# Pairing a nanobody with the edge of an acetyltransferase sheet

An exposed β-strand poses a double problem: a binder must line up with its backbone hydrogen-bonding groups while fitting side chains against the surface next door. On this target, a GNAT family acetyltransferase from Pseudomonas, that surface was largely hydrophobic. All structures and outcomes here came from prediction, not measurement.

Target sequence: MFEDIRSLIFAEQSLQSGMLVRGVSVEEYVQKIQEHAEFLAHYAAQNCLGFVSFYCNDFESKRGYITMVLISESGRGKGVAKQLIFGVLSIMRSRGYRTCDLEVFRSNYSAYNLYIKCGFRIVRESEESFKMSVDL

Starting nanobody: EVQLVESGGGLVQPGGSLRLSCAASGFTFSSYNMAWFRQAPGKEREFVAESRLGGLILYGASVVGRFTMSRDDSKNTVYLQMNSLRAEDTAVYYCAAKLASRTTGPFDYWGQGTLVTVSS

Backbone model:
């Protein structure tokens, strides 16, 4: 499975000319999420259509965090991203978490619009990105 | 009578692969989330992966990218493909089932487990 996720990350990084994962190598990023993040993946037959990686490990604050949403080309246009995000929010809610946070680059209009449609709102802005949150 | 029977465990070298199977009977398979857990000696039981309805699979952090879970409703069977095995993966692996409509609480049924040993 992680080979499918890894392959999706590498392919998208290439398609975006290095803009998907910034500041570190894709390998370093993948190693970090492999150690700490959980993954919700959506399959049609044996094809991975996409995934959401997330942290649900801050037991004191009860704040969850989405670190990546990635949809394969074959999964696009089918509502897969929204389904996966709501699936993660449902998991976090069932574990007693209070909010889900994420960060999105200002230049990533598609992801920003998706998160707005999923109920996230901006809670902080920086030069390059928005930090967004939704109550669970 | 509900039964979950794991198979496919054994001795394997680090970096190797194994495929576990769990055959289920005695309940309506399509109505259940199916999961794999593992327990190493002296450790608490650890979540590995869960097949949820709608083609969704949840993976625990320790196995993401190395293990792949799949489900065959026609055979009432779930599988765990384990690649890039490490010594830390040595454990008894358990299959479990929980009614999919129930969002919280413990798993309803458990298998007896199958031992995986990763050693050079």
């Amino acid at each position: 499975m992680f080979e499918d996720i890894r392959s999706l990350i590498f392919a998208e990084q290439s398609l975006q000319s290095g803009m998907l994962v910034r500041g570190v190598s894709v390998e370093e990023y993948v190693q970090k999420i492999q150690e700490h993040a959980e993954f919700l993946a959506h399959y049609a037959a044996q094809n991975c259509l996409g995934f959401v990686s997330f942290y649900c490990n801050d037991f004191e604050s009860k704040r969850g965090y989405i670190t990546m949403v990635l949809i394969s080309e074959s999964g696009r246009g089918k509502g897969v991203a929204k389904q996966l995000i709501f699936g993660v929010l449902s998991i976090m809610r069932s574990r007693g978490y209070r909010t889900c946070d994420l960060e999105v680059f200002r230049s990533n209009y598609s992801a920003y619009n998706l998160y707005i449609k999923c109920g996230f709102r901006i809670v902080r802005e920086s030069e390059e990105s928005f930090k967004m949150s939704v109550d669970l | 009578e509900v039964q979950l029977v794991e198979s496919g465990g054994g001795l394997v070298q680090p970096g190797g692969s194994l495929r576990l199977s769990c055959a289920a009977s005695g309940f309506t398979f399509s109505s259940y989330n199916m999961a794999w857990f593992r327990q190493a000696p002296g450790k608490e039981r650890e979540f590995v992966a869960e097949s949820r309805l709608g083609g969704l699979i949840l993976y625990g952090a320790s196995v993401v990218g190395r293990f792949t879970m799949s489900r065959d409703d026609s055979k009432n069977t779930v599988y765990l493909q384990m690649n890039s095995l490490r010594a830390e993966d040595t454990a008894v692996y358990y299959c479990a089932a929980k009614l999919a409509s129930r969002t919280t609480g413990p798993f309803d049924y458990w298998g007896q487990g199958t031992l995986v040993t990763v050693s050079s």

Numbering is sequential along each chain, with no antibody scheme. In the starting design, our first baseline, the binder's CDR2 loop ran along target Phe39, Ala41 and Tyr43, backbone to backbone. Every mutation below was in the binder.

## Variant 1

Gly54 to Ala and Tyr59 to Trp both altered CDR2. The glycine had grazed target His42 and Gln83, while the tyrosine touched Met1 and paired with the Phe39 backbone.

This combination weakened predicted binding, and no reliable docking emerged. Tryptophan may have been too bulky, though the alanine could also have been responsible.

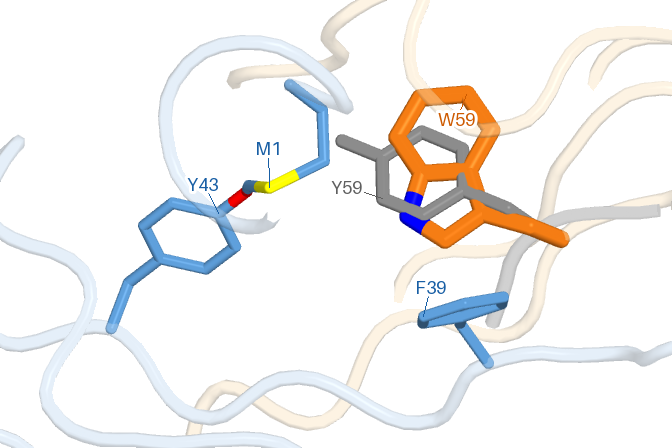
Binder Tyr59 to Trp near target Met1 and Phe39, with old side chains gray, new ones orange and target residues blue. The close-ups each come from a single predicted structure, whose polar contacts are dashed; only those that persist from model to model count as bonds in the text.

## Variant 2

Leu56 to Gly removed a side chain resting against target Leu40, His42 and Leu84. Tyr59 to Arg put a charge beside target Met1.

Once these were introduced, the modelled interaction weakened sharply and lacked a settled orientation. Glycine plausibly gave up packing and loosened the strand.

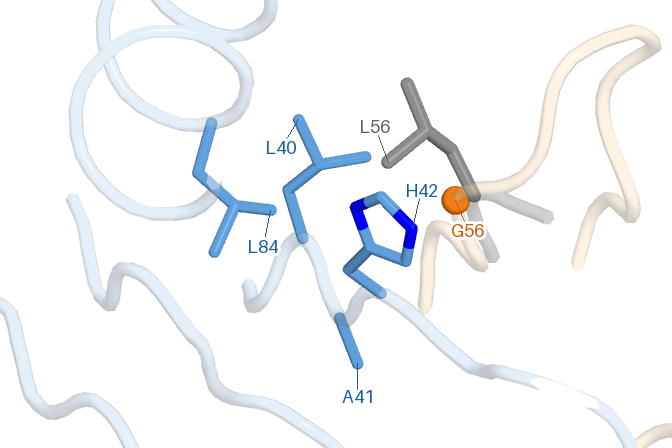
Binder Leu56 to Gly, with target Leu40, His42 and Leu84.

## Variant 3

Arg52 to Asn shortened a residue touching target Ile91, and Tyr59 to Phe took the hydroxyl off the ring by Met1.

Per the model, these changes greatly impaired recognition, leaving the binder's placement uncertain. Asparagine may not have reached Ile91, but the lost hydroxyl could have mattered too.

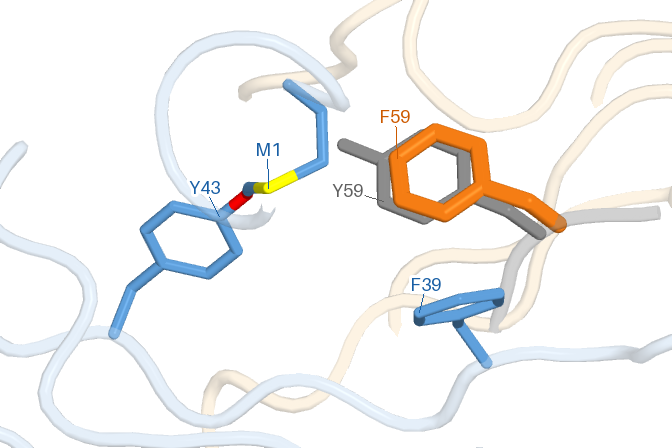
Binder Tyr59 to Phe, with target Met1, Phe39 and Tyr43.

## Variant 4

Gly55 to Gln, Leu58 to Arg and Tyr59 to Leu came together. Gly55 and Tyr59 had paired with the backbones of target Tyr43 and Phe39, while Leu58 lay against target Phe54 and Ile91.

The result was much weaker predicted binding, without a dependable complex. Burying arginine in that oily patch was a likely cost.

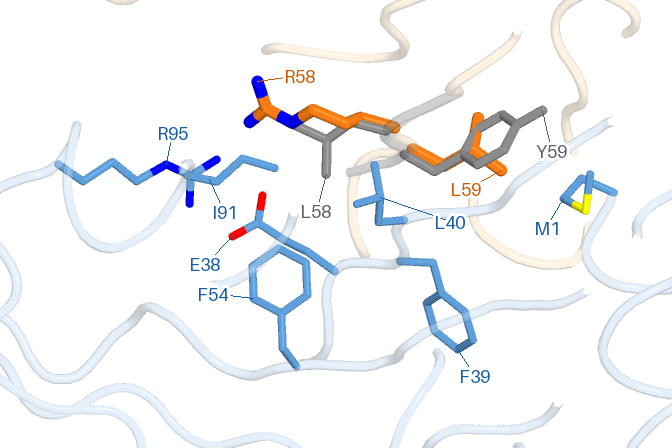
Binder Leu58 to Arg and Tyr59 to Leu, with target Phe39, Phe54 and Ile91.

## Variant 5

Asn33 to His in CDR1 and Leu53 to Arg in CDR2 changed residues with no lasting target contact. Leu58 to Pro replaced the leucine against target Phe54 and Ile91.

In our computational screen, the trio was predicted to weaken binding severely, and no clear pose formed. Proline lacks a backbone NH and probably distorted the paired strand.

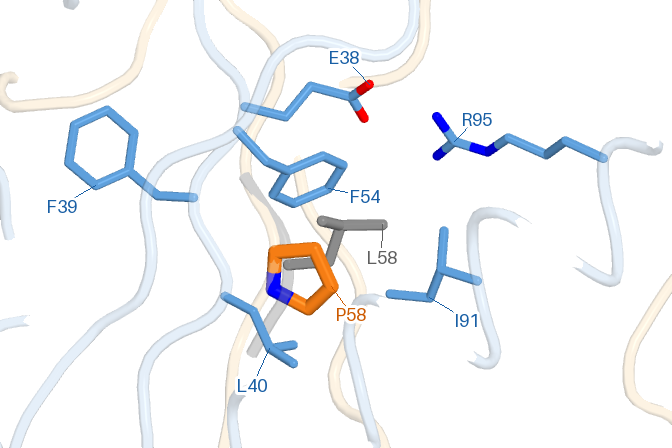
Binder Leu58 to Pro, with target Leu40, Phe54 and Ile91.

## Variant 6

Gly54 to Asp, Gly55 to Gln and Leu58 to Asp altered residues facing target His42 and Gln83, the Tyr43 backbone, and the hydrophobic patch, respectively.

These mutations greatly weakened predicted binding, with no trustworthy docking. Stripping water from an aspartate to bury it beside target Ile91 would be expensive.

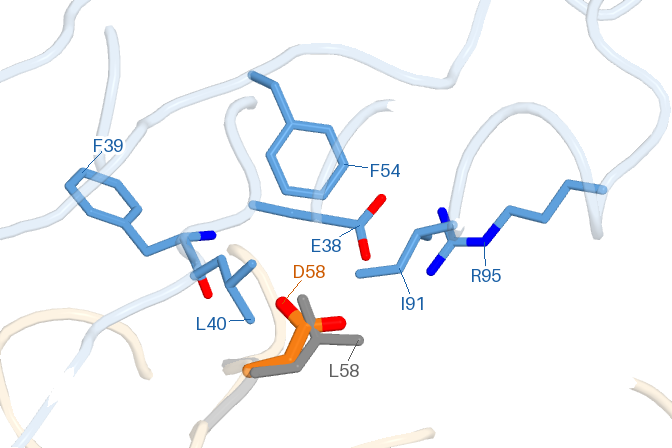
Binder Leu58 to Asp, with target Phe54, Ile91 and Arg95.

## Variant 7

Leu58 to Gly deleted the side chain touching target Phe54 and Ile91. Leu99 to Arg changed a CDR3 residue without steady contacts.

With both in place, the computed interaction fell away steeply, and the binder found no definite position. Since only Leu58 had consistently touched the target, leaving the patch uncovered was the likelier cause.

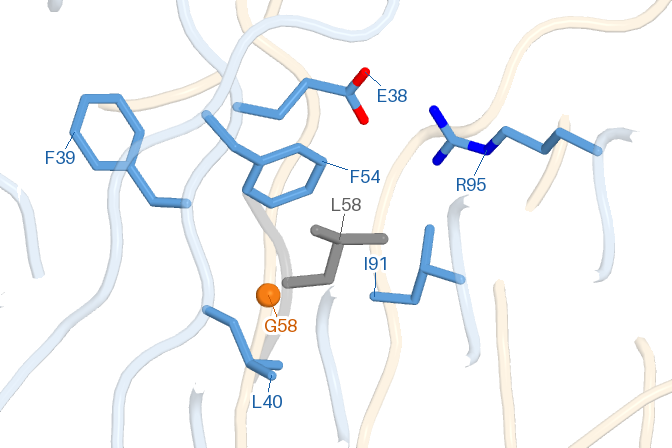
Binder Leu58 to Gly, with target Leu40, Phe54 and Ile91.

## Variant 8

Gly55 to Tyr, Leu56 to Pro and Leu58 to Thr changed the backbone partner of target Tyr43 and the leucines against Leu84 and Ile91.

The model indicated badly impaired recognition and could not place the binder reliably. Proline may have bent the strand, while threonine offered less hydrophobic surface.

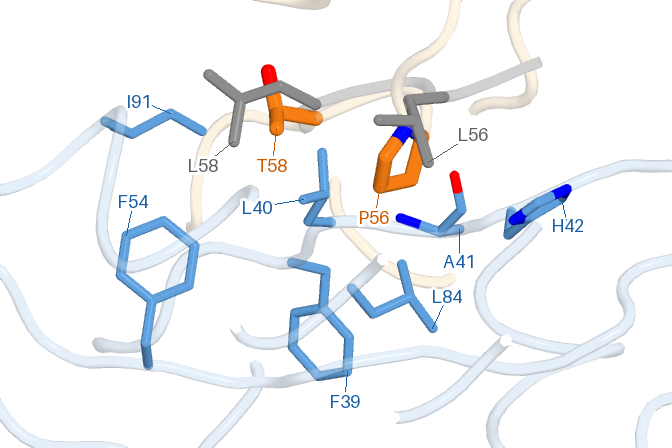
Binder Leu56 to Pro and Leu58 to Thr, with target Leu40, Leu84 and Ile91.

## Variant 9

Gly55 to Lys added a charge where the binder paired with target Tyr43. Leu58 to His put a polar ring in place of the leucine against target Phe54 and Ile91.

Together they produced far weaker predicted binding and an unresolved pose. Histidine had bulk, but was probably too polar for the patch.

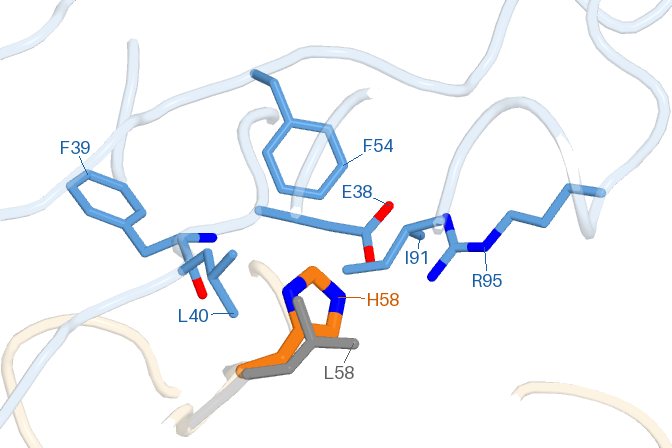
Binder Leu58 to His, with target Leu40, Phe54 and Ile91.

## Variant 10

Gly54 to Gln, Ile57 to Met and Tyr59 to Ile were combined. The glycine had brushed target His42 and Gln83, the isoleucine paired with Ala41 and touched Tyr43, and the tyrosine paired with Phe39 and touched Met1.

This set was predicted to strengthen binding and became the baseline. Gln54 hydrogen-bonded to target Gln83 and, through a backbone contact, His42. Met57 and Ile59 kept the strand pairing and both touched Met1, with Ile59 also meeting Phe39. Binder Ala61 and Val64 gained contacts with target Ala37 and Gln34, while Leu56 lost Leu40 and Thr68 lost its packing against Met1. The new hydrogen bonds and isoleucine's preference for strands may both have helped.

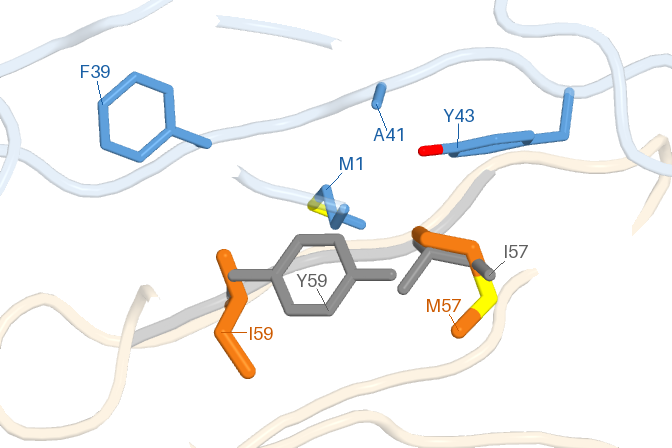
Binder Ile57 to Met and Tyr59 to Ile, with target Met1, Phe39 and Ala41.

## Variant 11

Gly55 to Asn changed the backbone partner of target Tyr43, and Gly105 to Glu changed a CDR3 residue with no persistent contact.

Once they were introduced, the modelled interaction weakened. Asn55 kept the backbone bond and Glu105 reached target Ser94, so the contacts did not explain the decline.

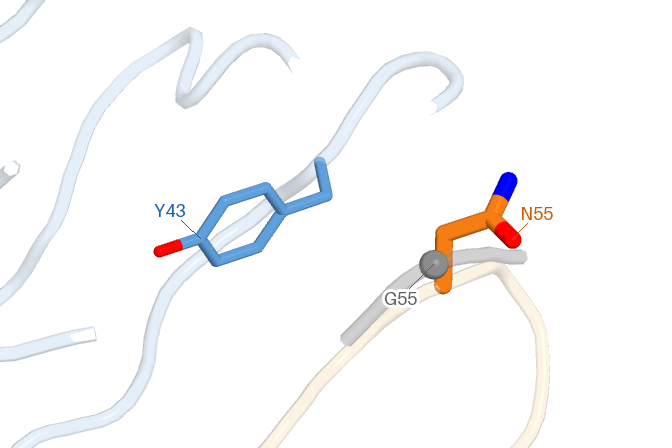
Binder Gly55 to Asn, with target Tyr43.

## Variant 12

Gly55 to Asn, again opposite target Tyr43, was joined by Ser31 to Ala at a CDR1 position lacking regular contact.

Per the model, the pair impaired recognition. Yet Asn55 both paired with and leaned against Tyr43, and binder Leu56 regained target Leu40. Nothing in these contacts accounted for the loss.

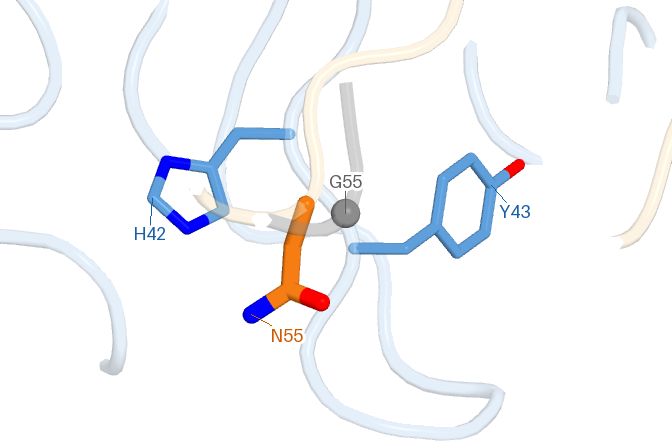
Binder Gly55 to Asn, with target His42 and Tyr43.

## Variant 13

Met57 to Ile restored the original residue where methionine touched target Met1 and paired with Ala41. Leu58 to Pro replaced a side chain now against target Leu40, Phe54 and Ile91.

Predicted binding was much weaker, with no credible pose. Ile57 had been compatible with the starting complex, making strand distortion by proline the stronger suspect.

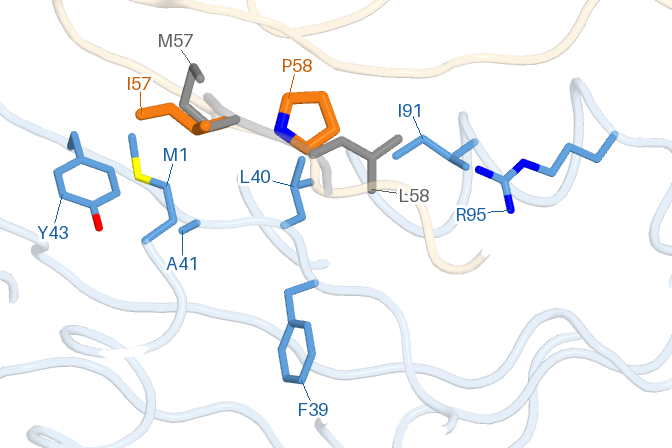
Binder Met57 to Ile and Leu58 to Pro, with target Leu40, Ala41 and Ile91.

## Variant 14

Gly55 to Asn, opposite target Tyr43, came with Ser101 to Arg and Thr104 to Pro. Neither CDR3 residue steadily touched the target in this baseline.

The combination was predicted to weaken binding drastically, and docking became uncertain. Asn55 had docked in other variants, so an altered CDR3 shape may have been responsible.

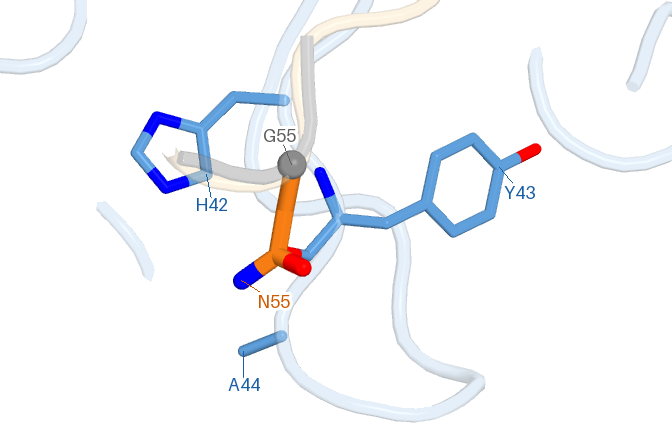
Binder Gly55 to Asn, with target His42, Tyr43 and Ala44.

## Variant 15

Gln54 to Phe replaced the residue hydrogen-bonded to target His42 and Gln83. Leu56 to Gln made a side chain touching His42 polar.

These mutations strengthened predicted binding and were carried forward. The binder's new Phe54 only skimmed target His42 and Tyr43, while Gln56 lay against Leu40 and His42. Glutamine may have suited this partly polar spot, but the contacts did not clearly explain a gain that came despite lost hydrogen bonds.

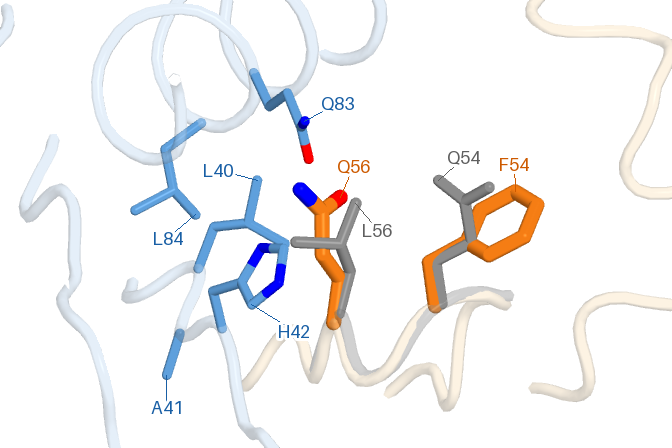
Binder Gln54 to Phe and Leu56 to Gln, with target Leu40, His42 and Gln83.

## Variant 16

Met34 to Val changed a CDR1 residue without steady target contact, and Gly55 to Asn again changed the partner of target Tyr43.

With both introduced, the modelled interaction strengthened, giving a new baseline. Asn55 kept its backbone bond and rested against Tyr43, and binder Gln56 gained a hydrogen bond to target His42. Because Asn55 had also appeared in weaker variants, the benefit may have depended on its new neighbors or on Val34.

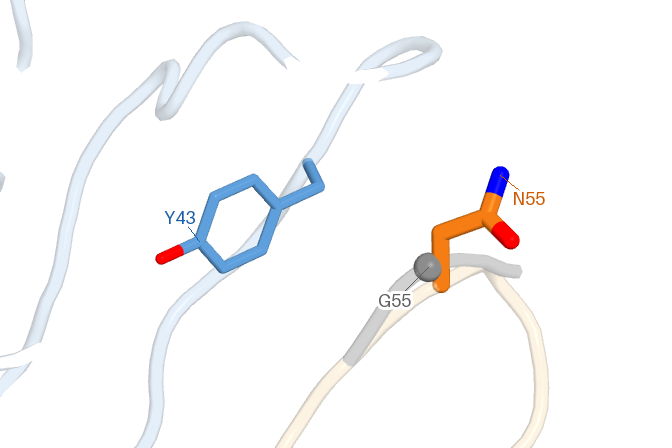
Binder Gly55 to Asn, with target Tyr43.

## What this target wants

Variant 16 was the best design overall. Its predicted binding was far better than at the start, though the modelled interface was only moderately confident.

Final nanobody: EVQLVESGGGLVQPGGSLRLSCAASGFTFSSYNVAWFRQAPGKEREFVAESRLFNQMLIGASVVGRFTMSRDDSKNTVYLQMNSLRAEDTAVYYCAAKLASRTTGPFDYWGQGTLVTVSS

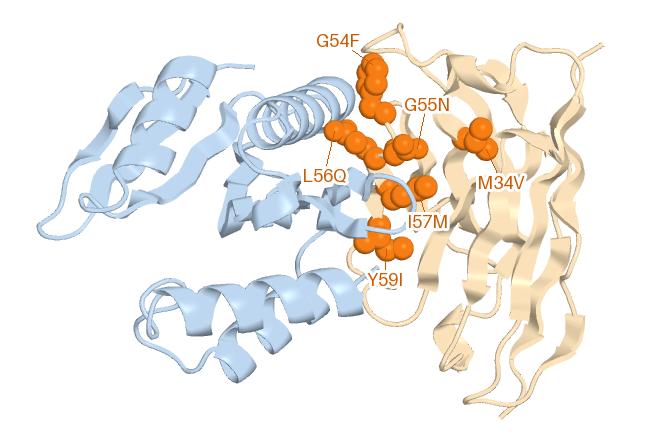
The final complex, with the target pale blue, the binder pale orange and side chains that differ from the start as orange spheres.

The predictions favored a CDR2 strand whose positions 55, 57 and 59 paired with target Tyr43, Ala41 and Phe39. Flexible, hydrophobic Met57 and branched Ile59 covered target Met1. Leucine at binder position 58 appeared central, lying against target Leu40, Phe54 and Ile91. Every variant replacing it fared far worse, although none changed it alone.

Around this core, the models favored keeping binder Arg52 against target Ile91, and the small framework residues Ala61 and Val64 near target His36 and Phe39. Binder Gln56 offered both packing and a hydrogen bond to target His42. Position 54 accepted glutamine or phenylalanine, while asparagine at 55 appeared in an improved design only alongside Phe54, Gln56 and Val34.

The predictions argued against proline in the paired strand, glycine in place of its leucines, and charged or polar side chains at position 58.